Interviewer: The site on this target mixes acidic side chains with greasy ones along a helical surface. How does a binder suit both? The target is the Death on curing protein, or Doc toxin, from Cyanophyceae, possibly just one domain of it, and the binder is a nanobody.

Target sequence: MSQVSWLESALSDIQRHIETLQKSAPDAVDEFAEVIIHAGNSLETFPKRYPVVRQNSVIRKMPVPFGKYGYCLYYVVSDDDVLILQVMHGRESSPY

Starting nanobody: EVQLVESGGGLVQAGGSLRLSCVASGITYDFDRMAWYRQPPGNERDWVATIVDGITFYADSVKGRFTVSRDNAKNTLYLQMNSLEPEDTATYYCWDLKRKIWGQGTLVTVSS

Backbone model:
Amino acid sequence: MSQVSWLESALSDIQRHIETLQKSAPDAVDEFAEVIIHAGNSLETFPKRYPVVRQNSVIRKMPVPFGKYGYCLYYVVSDDDVLILQVMHGRESSPY
Amino acid sequence: EVQLVESGGGLVQAGGSLRLSCVASGITYDFDRMAWYRQPPGNERDWVATIVDGITFYADSVKGRFTVSRDNAKNTLYLQMNSLEPEDTATYYCWDLKRKIWGQGTLVTVSS
């Protein structure tokens, strides 16, 4: 099983999305946190099941359904480690 | 049947600290997917903090002052509340995201 680690940038993204949800859909905050963390931690098994963002990239993109537009986790796999780099809302521009 | 019971509430002066506990009855319990909510007098229940698989998130109003922790050997979830302000006055509830169970609540009153 791979070890999953979250970069500070990814955790900061989650907190930013939580702040947005507190204003627009406060009842969804704890479910959002659960869904996102569970999705990222699921990469401990078969972490290469999601595609790289483009040919010759090492960065992979995992879509996570939540709300109308969903979210995307951007991550890399190195040896047996998974590192989650960013968490972006589906309407945000890709950082990669 | 699992029941959640909060304790540790009370009257405290502004700037003080309290530690709330949430205890599950009857069985060994896993506090992996839990939240704290609070209901100020005359207001709706507000989200305070969430813990999922050891990762914690906090409402902006409590970040830096409140800390969630757990001790699964003692079947207990904690909320450490520091630098309390009168605006923190509320009934505090623990919530099990997995089982959809609310605790009974414990009242915290912060005087100026």

Designer: Every structure and outcome here is computed, and no binding has been measured. Numbering is sequential along each chain, with no antibody scheme. At the start, the binder's V52, I55 and F57 in CDR2 cover a hydrophobic patch around the target's I37. Its R33 in CDR1 and L97 in CDR3 face the acidic area around the target's D30 and E34. Each step makes its swaps in the best design so far.

Interviewer: What happens with R33N/A59R?

Designer: It is a large predicted loss. R33 has a salt bridge to the target's E34 and a hydrogen bond to H38, while A59 in CDR2 only grazes the target's Q22. The variant has no reliable docked position, so I can't describe new contacts or blame either swap.

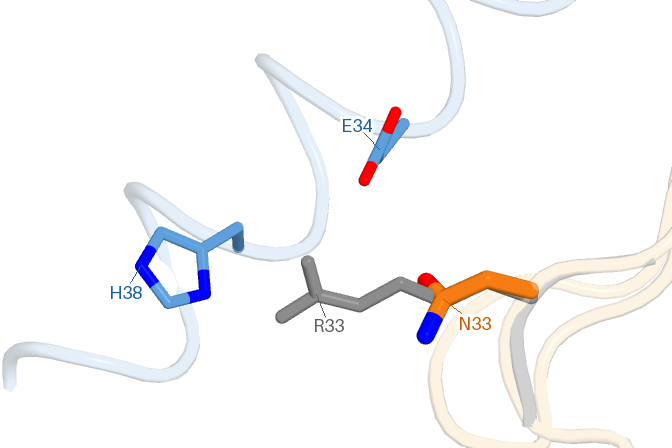
R33N is laid onto the earlier pose beside the target's E34 and H38, with the old side chain gray, the new one orange and target residues blue. Dashes in these pictures mark polar contacts in a single prediction; only those that persist from model to model count as bonds in the text.

Interviewer: And A35P/A59M/L97F?

Designer: That scores below the starting design. P35 in CDR1 sits closer against the target's D30 than alanine does, but F97 keeps only D30, losing leucine's contact with E34. M59 still just brushes the target's Q22, and the binder's I55 leaves the target's W6. Those lost contacts may outweigh the gains.

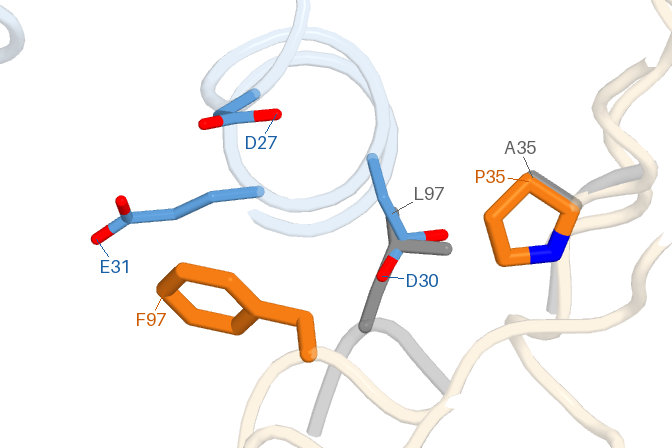
L97F and A35P appear near the target's D27, D30 and E31, with the old binder laid onto the new pose.

Interviewer: How about R33V/Y58V?

Designer: It is expected to be a much weaker binder, and its placement is uncertain. Valine cannot make R33's polar bonds. Y58 in CDR2 bonds to the target's Q15 through backbone, which valine could in principle preserve, so the cause stays open.

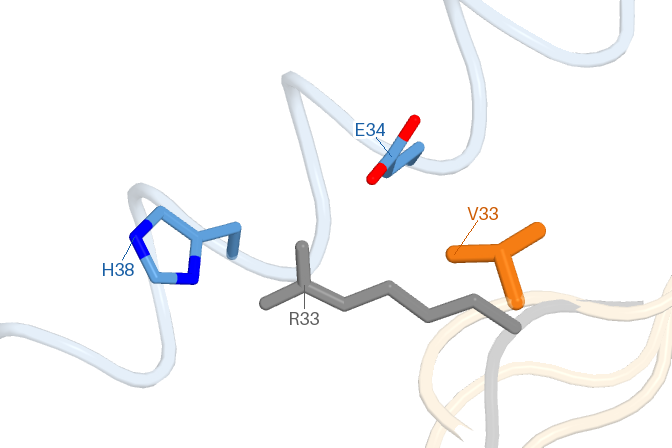
R33V is laid onto the earlier pose by the target's E34 and H38.

Interviewer: What does R33S/A59L do?

Designer: It scores above the start and becomes the best design so far. S33 replaces the salt bridge with a hydrogen bond to the target's E34, so arginine is dispensable here. L59 rests against the target's Q22, which alanine hardly reaches, and the binder's V52 gains contact with H38. A small polar residue and a longer nonpolar one may fit more snugly, though I can't divide the credit.

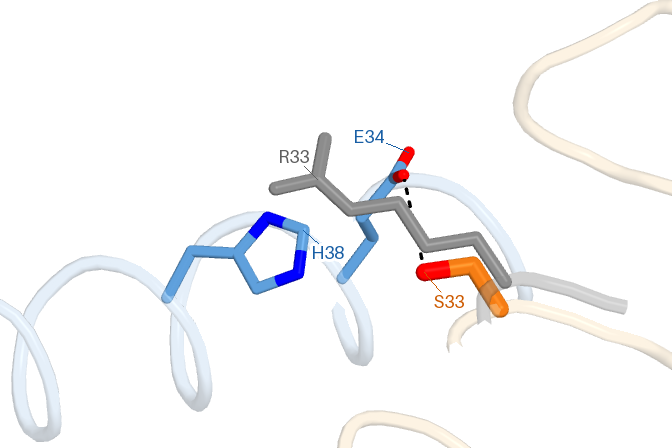
R33S is shown with the target's E34 and H38.

Interviewer: From there, A35L/L59Y/L97N?

Designer: The result is a predicted loss. L35 leans on the target's D30, Y59 keeps contact with Q22, and N97 hydrogen-bonds to E34 and the backbone of D30. However, the binder's framework residue Y37 loses its hold on D30, and V52 leaves H38. Extra bulk at 35 may crowd that corner.

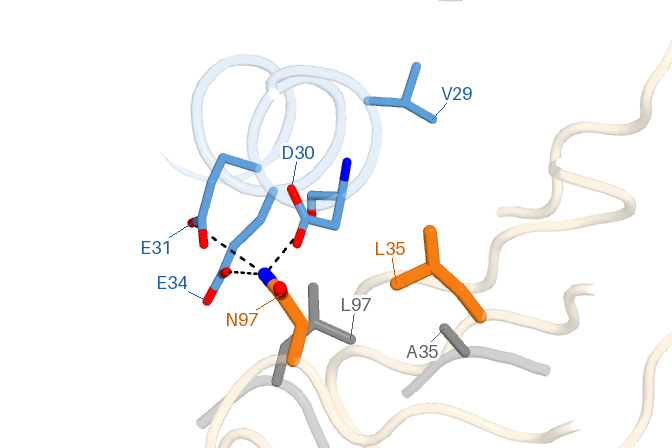
L97N and A35L are shown among the target's V29, D30, E31 and E34.

Interviewer: What about S33N/I55L/L59A?

Designer: It scores far below the best design so far, with no dependable binding arrangement. The swaps alter S33's partnership with the target's E34, I55's fit against W6 and I37, and L59's contact with Q22. Both variants carrying N33 fare badly, but each has other swaps too.

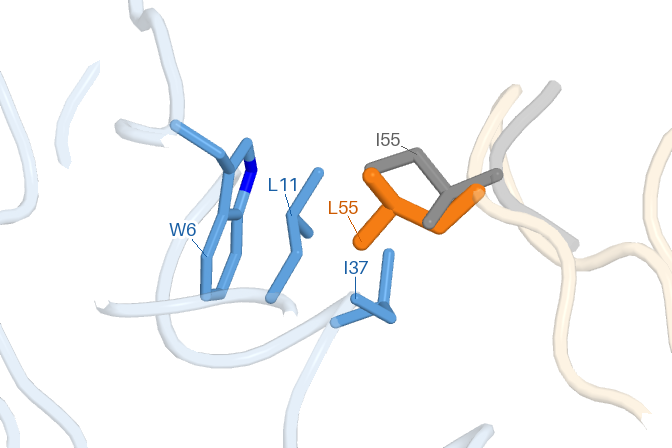
I55L is laid onto the earlier pose near the target's W6, L11 and I37.

Interviewer: And D53N/I55V/L97I?

Designer: This is expected to be a weaker binder. D53 in CDR2 lies against the target's I37 and hydrogen-bonds to N41, whereas N53 only skims them. The shorter V55 loses the target's W6, and I97 loses E34. New contacts from the binder's D32 and K98 apparently don't compensate.

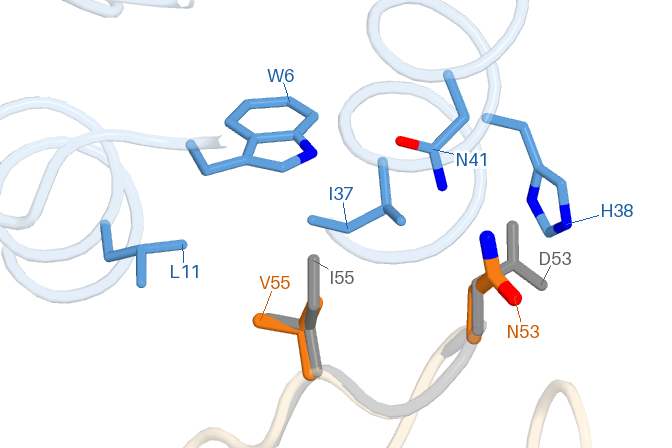
D53N and I55V are shown with the target's W6, L11, I37, H38 and N41.

Interviewer: What comes of T50S/I55L/L97R?

Designer: A predicted gain, and these swaps are carried forward. Where leucine offers only nonpolar contact, R97 forms salt bridges with the target's D30, E31 and E34. Its long, positive side chain is a natural match for that acidic cluster. L55 keeps the target's W6 and I37 and adds L11, while S50 in CDR2 retains threonine's hydrogen bond to D30. The binder gives up some contacts, including Y37's bond to D30. I suspect the charge pairing matters, but no swap is isolated.

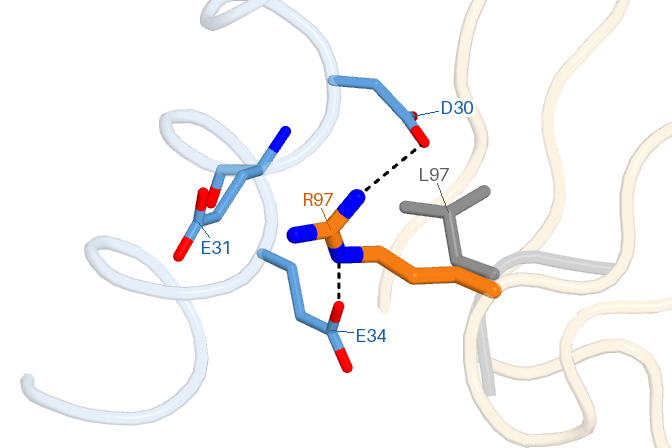
L97R is shown beside the target's D30, E31 and E34.

Interviewer: What follows with F57Y/R97Y?

Designer: The predicted loss is large, and the binder docks differently. F57 normally nestles among the target's I14, I18 and I37, but Y57 lands by its L7, L85 and Y96. Y97 sits by the target's V58, V76 and V77, away from the acids. Removing the charge and putting a hydroxyl into a greasy patch could both undermine the earlier pose.

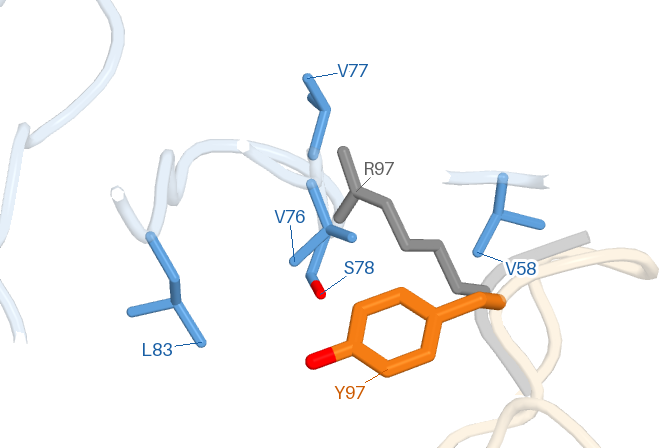
R97Y appears near the target's V58, V76 and V77, with the old binder laid onto the new pose.

Interviewer: How does S33D/V52I fare?

Designer: It scores below the best design so far. I52 touches the target's A33, E34 and I37, just as valine does. D33 bonds to the target's H38 instead of E34, and the binder's R97 loses its salt bridge to E31. A negative charge beside an acidic cluster is a plausible liability.

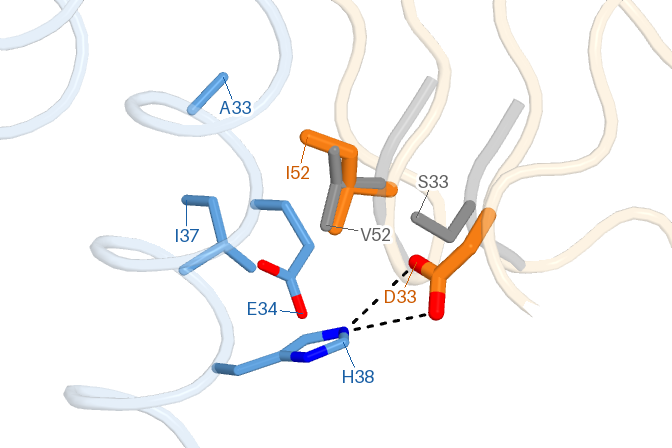
V52I and S33D are shown with the target's A33, E34, I37 and H38.

Interviewer: And S50H/V52L?

Designer: We expect a much weaker binder, with no trustworthy pose. S50 bonds to the target's D30, and V52 fits against A33, E34 and I37. Both replacements are larger, so crowding is possible, though there are no new contacts to confirm it.

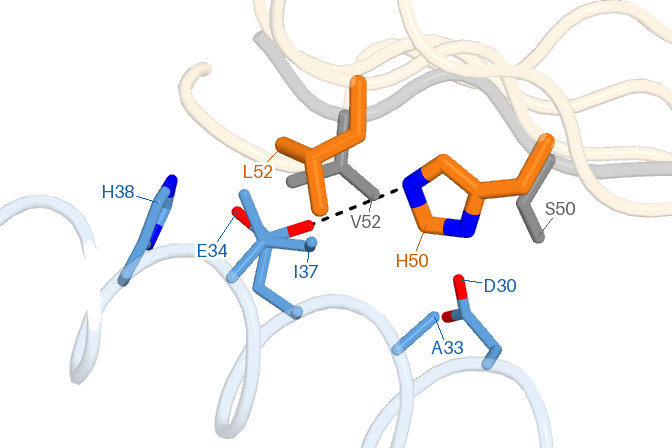
V52L and S50H are shown near the target's D30, A33, E34, I37 and H38.

Interviewer: What about V52P/L55N/F57S?

Designer: That scores far below the best design so far, and the binder finds no convincing position. All the original side chains meet the target's I37, with L55 and F57 covering the surrounding hydrophobic patch. Asparagine and serine probably bury it poorly, and proline may distort CDR2.

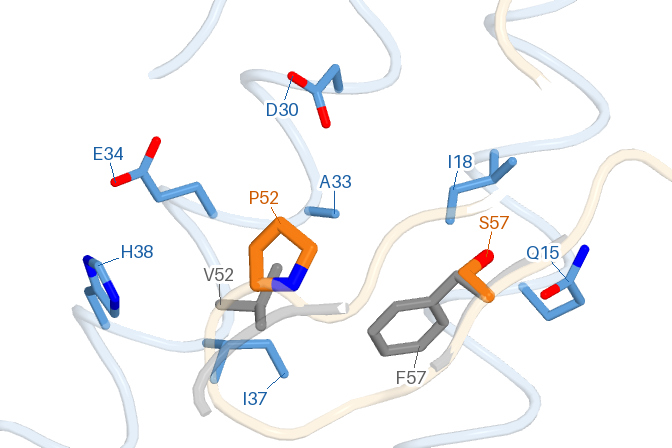
F57S and V52P are laid onto the earlier pose near the target's I18, A33, E34 and I37.

Interviewer: How do the conservative swaps S50T/D53E/R97K do?

Designer: Together they give a predicted loss. T50 keeps the bond to the target's D30, and the longer E53 bonds to H38 and N41 but leaves I37. K97 pairs with the target's D30 and E34 while missing E31. Lysine's compact charged tip may span the cluster less well than arginine's broad one.

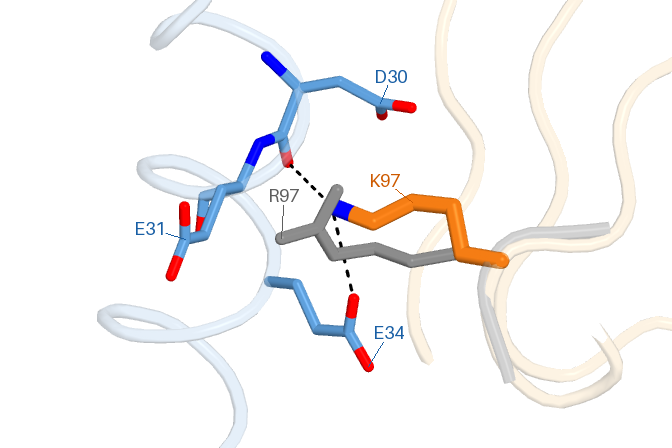
R97K is shown against the target's D30, E31 and E34.

Interviewer: And D53N/L59S/R97K?

Designer: It is expected to be a weaker binder. K97 again misses the target's E31, and N53 again lacks aspartate's bond to N41. S59 trades leucine's nonpolar contact with the target's Q22 for a hydrogen bond. The binder regains contacts through Y37, W47 and F57, seemingly too little to offset the losses.

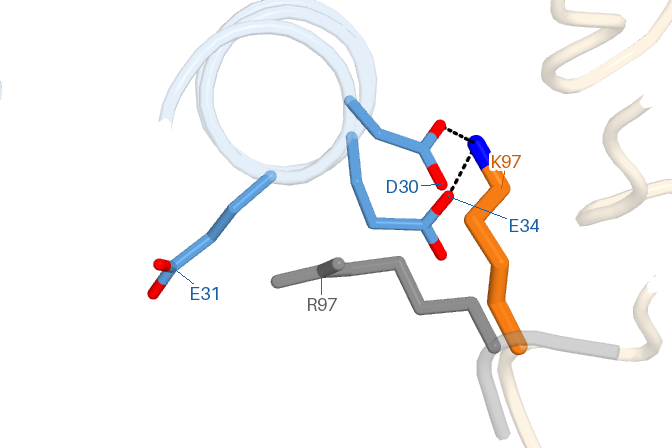
R97K appears with the target's D30, E31 and E34.

Interviewer: What happens with A35S/F57W/W95E?

Designer: It brings a large predicted loss and no credible docking. A35, and W95 in CDR3, each lightly touch the target's D30, so E95 could put like charges together. Tryptophan may also be too big for F57's place among the target's isoleucines. Both explanations are inferences.

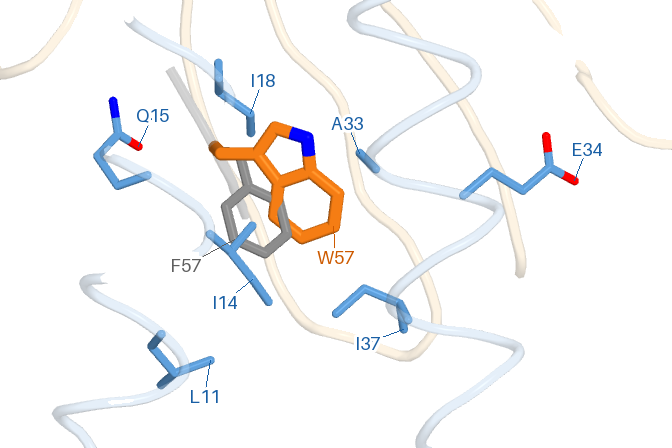
F57W is shown near the target's I14, I18 and I37 and their neighbours.

Interviewer: And R97N/K98H?

Designer: This scores below the best design so far. N97 touches the target's D30 and hydrogen-bonds to E34, but cannot form salt bridges. H98 in CDR3, like lysine, hardly reaches E34. The binder's S33 and S50 also lose their hydrogen bonds, although Y37 regains one. Less positive charge facing the acids is a likely cause.

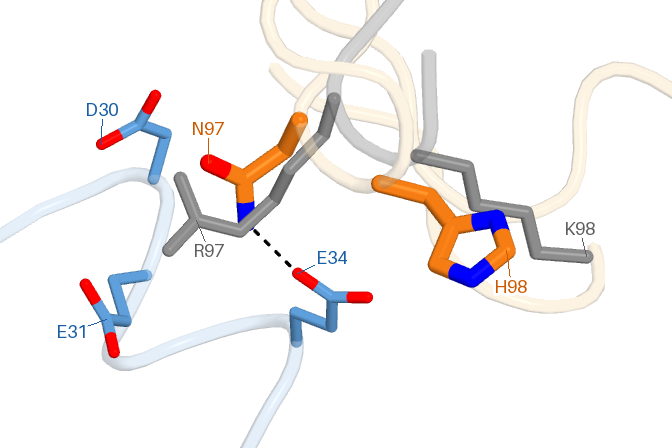
R97N and K98H are shown by the target's D30, E31 and E34.

Interviewer: Which design comes out best overall?

Designer: The one carrying R33S/T50S/I55L/A59L/L97R. It is expected to be a much stronger binder than the start, though confidence in its predicted interface is only moderate.

Final nanobody: EVQLVESGGGLVQAGGSLRLSCVASGITYDFDSMAWYRQPPGNERDWVASIVDGLTFYLDSVKGRFTVSRDNAKNTLYLQMNSLEPEDTATYYCWDRKRKIWGQGTLVTVSS

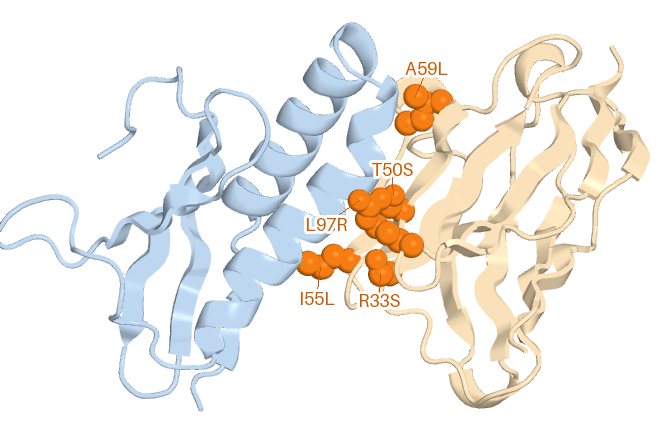
The whole final complex shows the target in pale blue, the binder in pale orange and the side chains that differ from the start as orange spheres.

Interviewer: So what does this target want from a binder?

Designer: The predictions favor matching each half of the site. For the acidic half, they favor arginine at binder position 97, spanning the target's D30, E31 and E34, with small hydroxyl side chains at 33 and 50 to hydrogen-bond to E34 and D30.

For the hydrophobic half, they favor the binder's V52, L55 and F57 around the target's I37, extending to W6, L11, I14 and I18, with framework W47 against I18 and V29. At the edges, the binder's D53 bonds to the target's N41, and L59 rests on Q22.

Because swaps always come in groups, the cautions are tentative. The predictions argue against adding acids near the target's acidic cluster, replacing the binder's R97, enlarging positions 35, 50 and 52, or putting polar groups at 55 and 57.